# Minibinder variants against 6,7-dimethyl-8-ribityllumazine synthase

The target is 6,7-dimethyl-8-ribityllumazine synthase from Gammaproteobacteria.

Target sequence: MNDAPDFKDCFNNIAKKKILIVSTTWNKDLLSPLMDVITKTANDHKVDHEISFCPGSLELAASIIRAKPDQYDGVLAIGLVIRGDTPHFKLVSKQSFQDLASVALEFHSTPLINGVLTVDNKVQAEERINPEKMNKGKEFIESLFQMMSS

Starting binder: SIDVSLRVDLKKKRATLFAVDDSDKGTKEFFAEFNYKTNEEVLDNFDKFLDAVFDDEDVEVSFDLF

Backbone model:
């Protein structure tokens, strides 16, 4: 029995709003459980969503712009950069974050959550993704809902 | 792993930068807060902040961002 109404009131007036989720095909299999949590959580709160994919984290910002983010009530960028898997870990991570910040400032009326995971190895990625561990997918979508709330 | 957050108060024209680097060497936290006039100022400061977080060989860089 849940008698904590404050938790149920975290996300005021989000039902029937629409969000854009852009995720990468790079590391898609690792990201899949995180995407499942995101879509389930959106459905549980009756928030409509569209999902599109781009090759990697460097393409997230441009893909969001092409999708016309101001037509959505919120945007969620999802990616995974693993230090051992890329010789350009710092470049990809820093440039992806910088480009997403630029989109967020340009389209400031539409909340944007940066859900690009930057980790040292696959174990760290799985810990952040796993719903029974860090469950970052839930953290990302709930942060977006908070910013969308009126 | 590195978690990075940029939060902007558009009404007050104030930006907050926060990052946590949680590695085998322990946890480091990075924080900066500043007033701004243009989006370019925010992005420039964010770039310097990201350099401090990702390339960090000098703690002074993160302290002197603003």
């Amino acid at each position: 029995m849940n008698d904590a109404p404050d938790f149920k009131d975290c996300f005021n007036n989000i039902a029937k709003k629409k969000i854009l989720i852009v995720s990468t095909t790079w590391n898609k299999d690792l990201l899949s459980p995180l995407m499942d949590v995101i879509t389930k959580t959106a459905n549980d709160h009756k928030v409509d969503h569209e999902i599109s994919f781009c090759p990697g984290s460097l393409e997230l910002a441009a893909s969001i712009i092409r999708a016309k983010p101001d037509q959505y009530d919120g945007v969620l960028a999802i990616g995974l950069v693993i230090r051992g898997d890329t010789p350009h870990f710092k470049l990809v991570s820093k440039q992806s974050f910088q480009d997403l910040a630029s989109v967020a400032l340009e389209f400031h009326s539409t909340p944007l959550i940066n859900g690009v995971l930057t980790v040292d190895n696959k174990v760290q990625a799985e810990e952040r993704i796993n719903p029974e561990k860090m469950n970052k997918g839930k953290e990302f979508i709930e942060s977006l809902f908070q910013m969308m709330s009126s | 792993s590195i978690d990075v957050s940029l939060r902007v108060d558009l009404k007050k024209k104030r930006a907050t930068l926060f990052a946590v680097d949680d590695s085998d060497k322990g946890t480091k936290e990075f924080f900066a807060e500043f007033n701004y006039k243009t989006n370019e100022e925010v992005l420039d400061n964010f770039d310097k902040f990201l350099d401090a977080v990702f390339d960090d060989e000098d703690v002074e860089v993160s302290f002197d961002l603003f």

All structures and binding effects here are computed, and would need confirming at the bench.

## The first strand and the helix

For the I2N/D47Q/L50Y variant, the predicted strength of binding shrinks sharply. In the starting binder, I2 on the first strand makes backbone hydrogen bonds with target T118. On the helix, D47 hardly reaches target Q98, while L50 nestles against target K94, F97 and Q98. Tyrosine may be too bulky there, but the variant has no reliable pose, so the cause stays open. The starting binder remains the template, the design on which new changes are made.

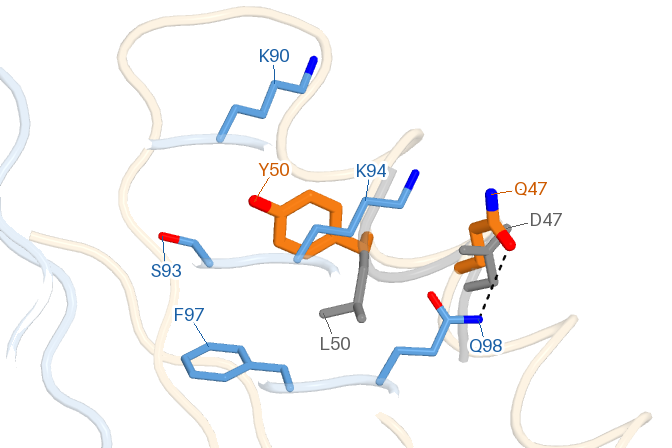
L50Y and D47Q near target K94, F97 and Q98, with old side chains gray, new ones orange and target residues blue. Here and below, any dashes link polar atoms that lie close in one sampled model; the text goes by what most predictions agree on, which may be fewer bonds.

In the S1M/L10K variant, the modelled interaction with the target is weakened. Binder S1 lies against target V119 and R128 and hydrogen-bonds to Q124 and R128, whereas methionine only leans on R128. In a binder loop, K10 touches target H108 just as leucine does. Losing the hydrogen bonds is a plausible cost, though lysine may contribute. Neither change is kept.

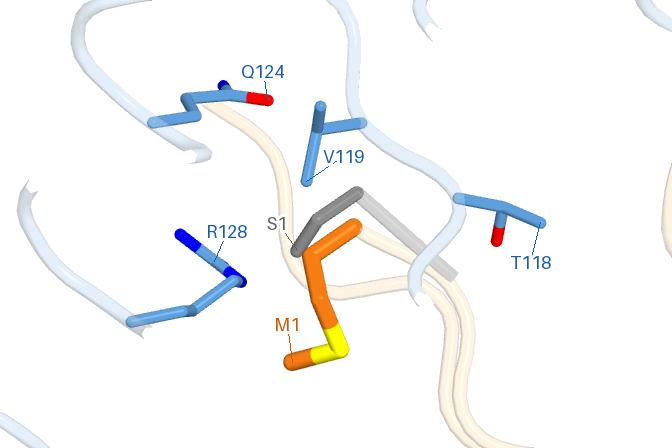
S1M beside target V119, Q124 and R128.

Versus the template, D3E/F46Y is predicted to bind better. On the strand, E3 keeps the salt bridge to target K136, although it comes near the like-charged E139. On the helix, Y46 covers the same target residues as phenylalanine: F97, Q98 and A101. These similar contacts don't explain the gain or say which change supplies it. Both enter the template.

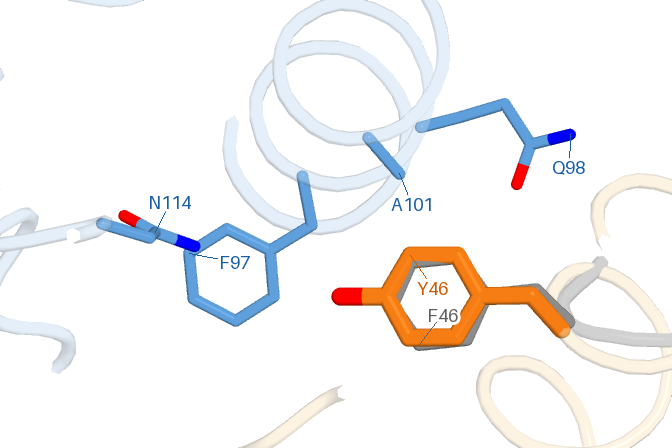
F46Y with target F97, Q98 and A101.

From what the model says, E3R likely diminishes binding a great deal. Arginine trades the bridge to target K136 for one to E139 and rests on target F140, while binder S1 loses touch with target V119. My inference is that pairing an acid with K136 matters more than these new contacts. E3 stays.

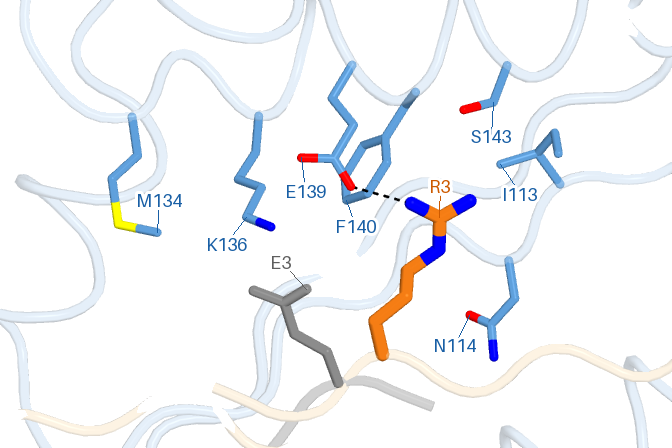
E3R among target K136, E139 and F140.

The Y46A/D47H/D51A substitutions greatly reduce predicted affinity for the target, and are dropped. All three sit on the binder helix. Alanines replace both the ring covering target F97, Q98 and A101 and the acid paired with target K94, while D47 has little contact to lose. Either alanine could be costly, but the model finds no convincing pose to inspect.

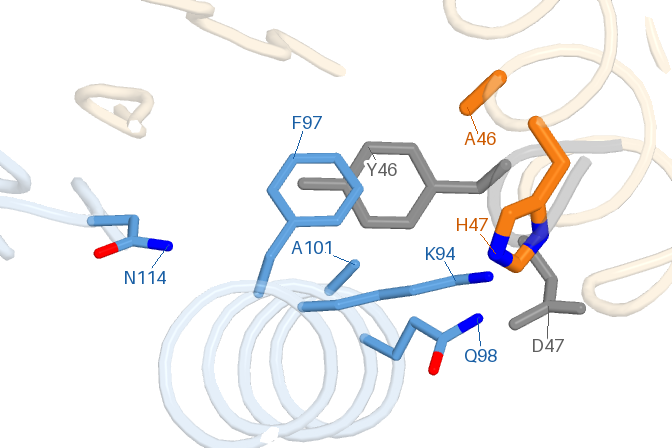
Y46A and D47H near target F97, Q98 and A101.

## Around target L105, H108 and D120

L10F improves predicted binding. Leucine in this binder loop touches only target H108, whereas phenylalanine reaches L105 as well. The broader ring probably buries more nonpolar surface. Because this change comes alone, it earns the credit, and F10 joins the template.

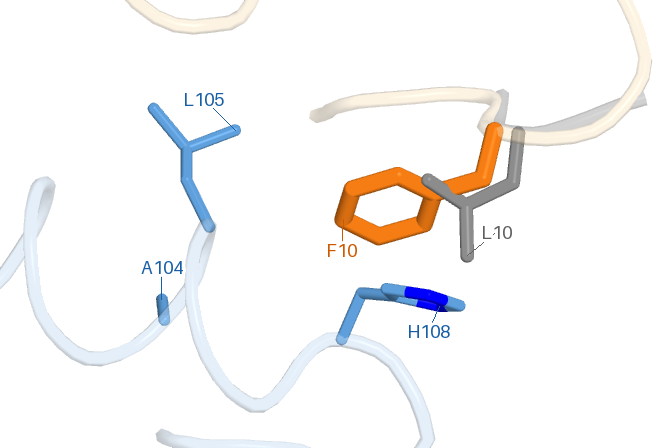
L10F beside target L105 and H108.

For the S23D/V42I/D47G variant, the computed strength of binding persists at about the same level. Binder loop residue 23 goes from grazing target D120 to placing a like charge near it. On the helix, I42 meets target L105 as valine does, and G47 gains a backbone hydrogen bond to target Q98. Meanwhile, binder V8 loses its contact with L105, N39 its hydrogen bond to that residue's backbone, and F54 its backbone hydrogen bond to target K90. Gains and losses may cancel, and the template stands.

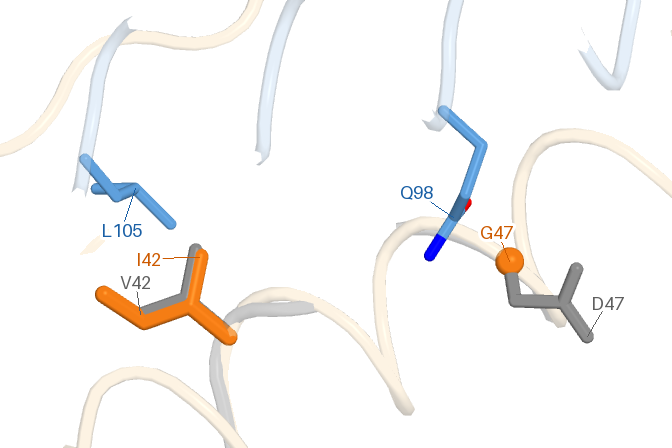
V42I and D47G with target L105 and Q98.

In the S23D variant, the interaction with the target is predicted to be preserved. Putting aspartate near target D120 could be repulsive, but serine makes little contact there, and a loop at the rim may let water screen the charges. S23 is retained.

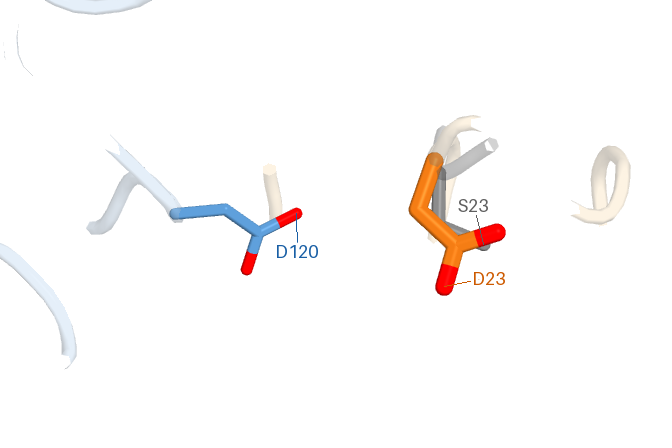
S23D near target D120.

## Strand, helix and the positions behind them

Versus the template, I2L/L6Y/F10M is predicted to bind far worse. Binder L2 keeps the backbone bonds to target T118, and Y6, on the same strand, presses on target A101, which leucine only brushes. M10 holds target H108 but lets go of L105. Binder N39 loses its hydrogen bond to L105, and D47 replaces D55 in a salt bridge to target K94. Giving up the F10 ring probably hurts, though the other changes could add to the drop. All are discarded.

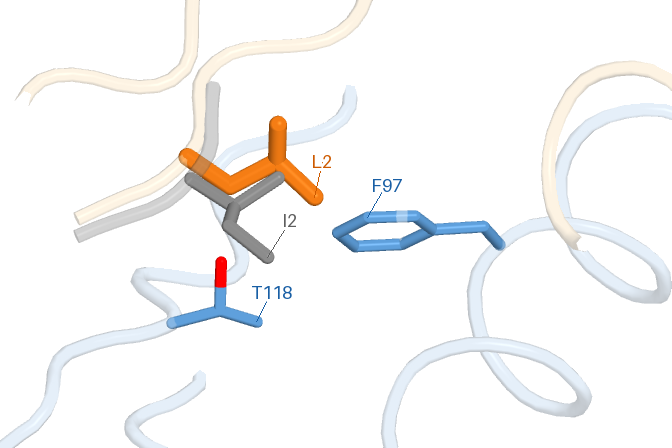
I2L with target F97 and T118.

From what the model says, F30Y/D47G/L65D likely enhances binding. Binder positions 30, on the third strand, and 65, in a loop, make no lasting target contact before or after. G47 again forms a backbone hydrogen bond to target Q98, and binder L50 gains contact with Q98, while F54 loses its backbone bond to target K90. Removing a side chain may let the helix settle closer. However, D47G also appears in the neutral S23D/V42I/D47G variant, so it cannot take the credit alone. All three changes go into the template.

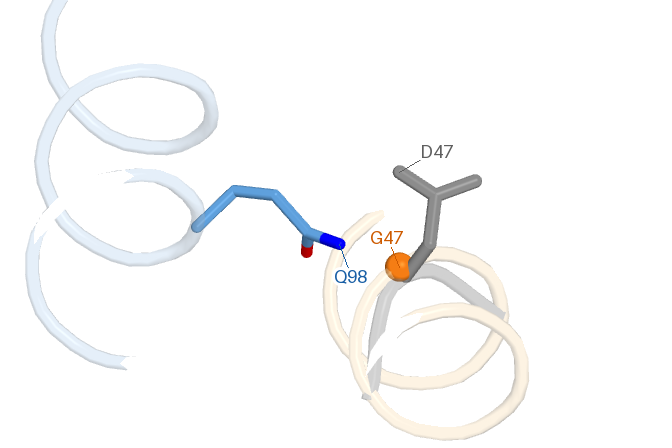
D47G beside target Q98.

The S23D substitution, made on this updated template, is about neutral with respect to predicted affinity. Aspartate again sits near target D120, and binder L50 loses its contact with target Q98. The position seems tolerant of the charge, but the change isn't adopted.

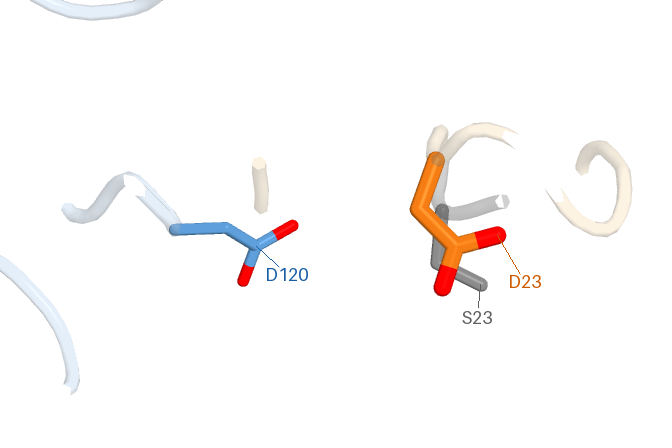
S23D and target D120.

L6M/F54D weakens predicted binding severely. On the binder strand, M6 adds target L105 to the existing A101 contact. On the helix, F54 lies against target F89, S93, K94 and F97, and aspartate swaps all of that for contact and a salt bridge with K90. Hydrogen bonds from binder S1, N39 and G47 also disappear. An exposed ion pair is probably poor payment for a well-packed ring, though M6 isn't tested separately. The template is unchanged.

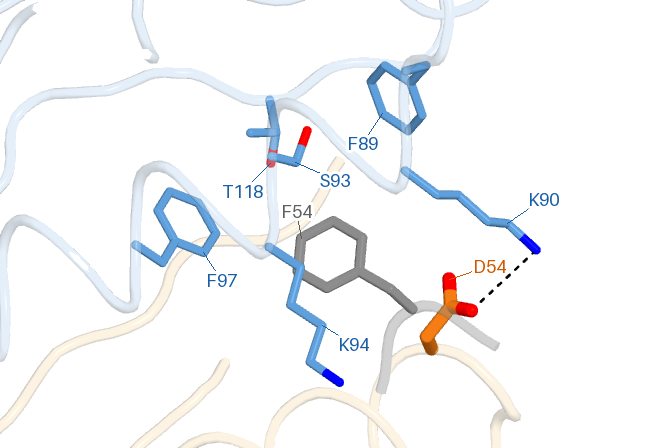
F54D among target F89, K90, S93, K94 and F97.

For the F63L variant, the expected strength of binding holds about steady. Neither side chain at this binder loop position stays in touch with the target, which fits the outcome. The contact between binder L50 and target Q98 drops out without evident cost. F63 stays.

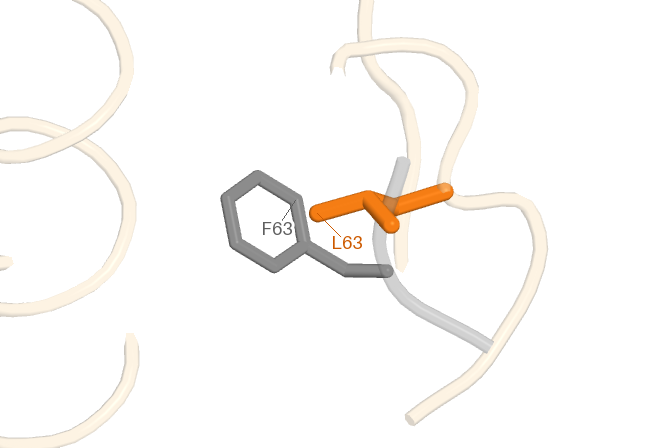
F63L, with no target residue close enough to draw.

In the I2V/L17I variant, the modelled interaction is essentially preserved. Binder V2 keeps the bonds to target T118, as you'd expect when the backbone makes them, and position 17 on the second strand has no persistent contact either way. Binder F54 regains its backbone bond to target K90, while L50 slips off Q98. Neither change is carried forward.

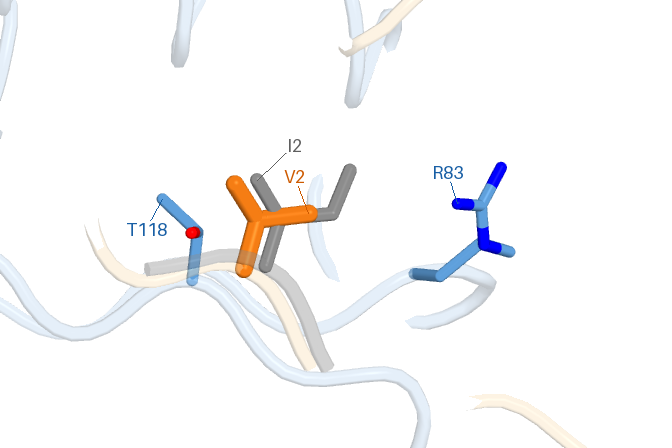
I2V near target R83 and T118.

## The helix face toward target L105 and F89

Versus the template, S5T/V42I is predicted to bind about equally well. Position 5 on the binder strand has no stable target contact as serine or threonine. I42 still meets target L105, but binder V8 and N39 again lose their respective packing and hydrogen bond there, while S1 gains packing on target R128. The template stays as it is.

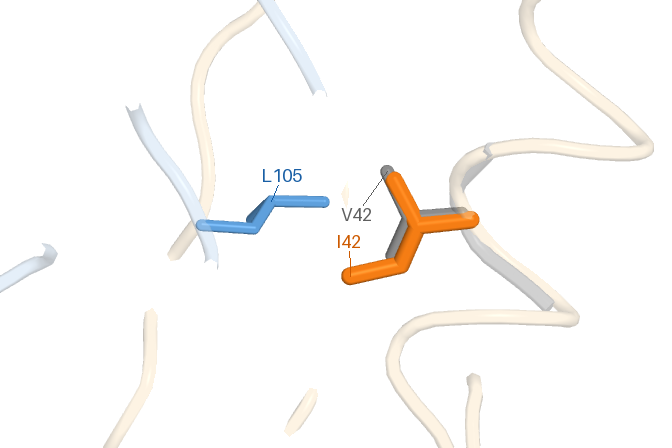
V42I against target L105.

From what the model says, T27V/V42I likely has little effect on binding. Binder position 27, on the third strand, makes no regular target contact with either residue. The same V8 and N39 contacts vanish in all three variants containing I42, suggesting that its extra carbon displaces neighbors around target L105 for no net benefit. These changes are also left out.

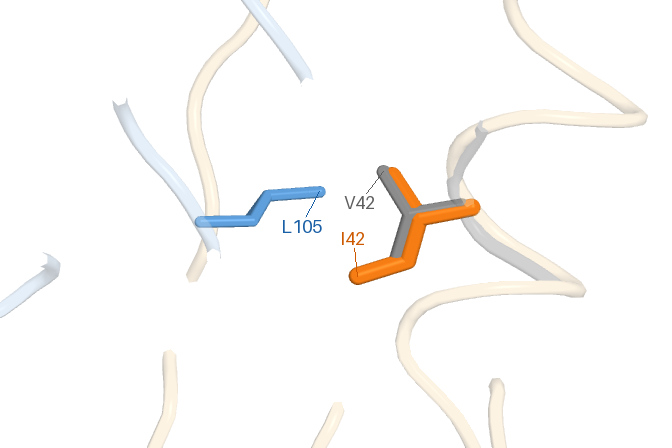
V42I next to target L105.

The F10L/F54M substitutions strongly reduce predicted affinity and are not kept. Binder L10 gives up target L105, undoing an earlier gain. M54 still reaches target S93, K94 and F97 and engages K90, but misses F89. Binder G47 and L50 lose their contacts with target Q98, and D55 its bridge to K94. Both replacements tried at position 54 lose F89, hinting that the ring matters, although each comes with another change.

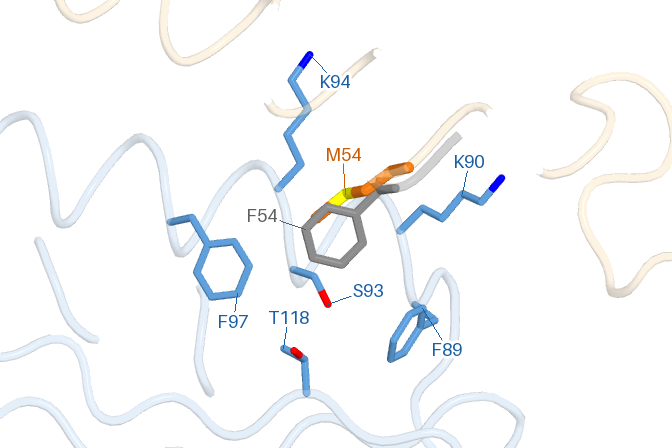
F54M among target F89, K90, S93, K94 and F97.

## What the target wants

The best design carries D3E/L10F/F30Y/F46Y/D47G/L65D. It is predicted to bind far better than the starting binder, with a confidently modelled interface.

Final binder: SIEVSLRVDFKKKRATLFAVDDSDKGTKEYFAEFNYKTNEEVLDNYGKFLDAVFDDEDVEVSFDDF

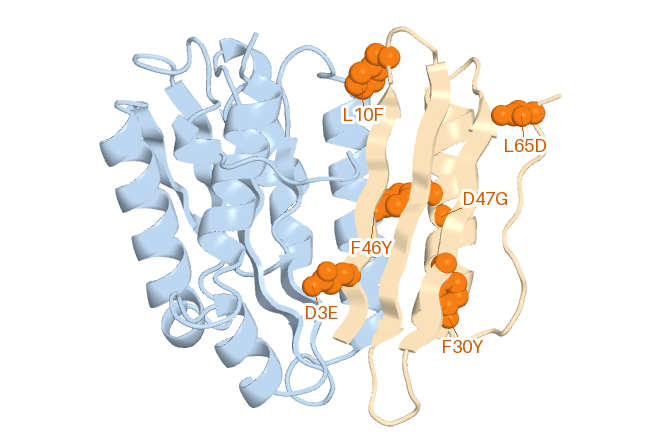
The final complex, with the target pale blue, the binder pale orange and side chains that differ from the start as orange spheres.

The predictions favor a largely nonpolar face along the target helix. Binder V4, L6, V8, V42, L43, Y46 and L50 together cover target F97, Q98, A101 and L105. Aromatic rings suit both ends: F10 against target L105 and H108, the only gain traced to a single change, and F54 against target F89 through F97. Glycine at binder position 47 fits beside target Q98, though its own contribution is unresolved.

Around that face, the favored design has polar anchors. Binder S1 hydrogen-bonds to target D120, Q124 and R128, and the backbone of position 2, isoleucine or valine, pairs with target T118. Binder E3 bridges to target K136, and D51 and D55 to target K94.

The clearest thing to avoid is arginine at binder position 3. Variants that remove the ring at 10, 46 or 54 also fare much worse in the model, always with other changes present. The changes tried at binder positions 5, 17, 23, 27, 42 and 63 are tolerated but bring no predicted gain.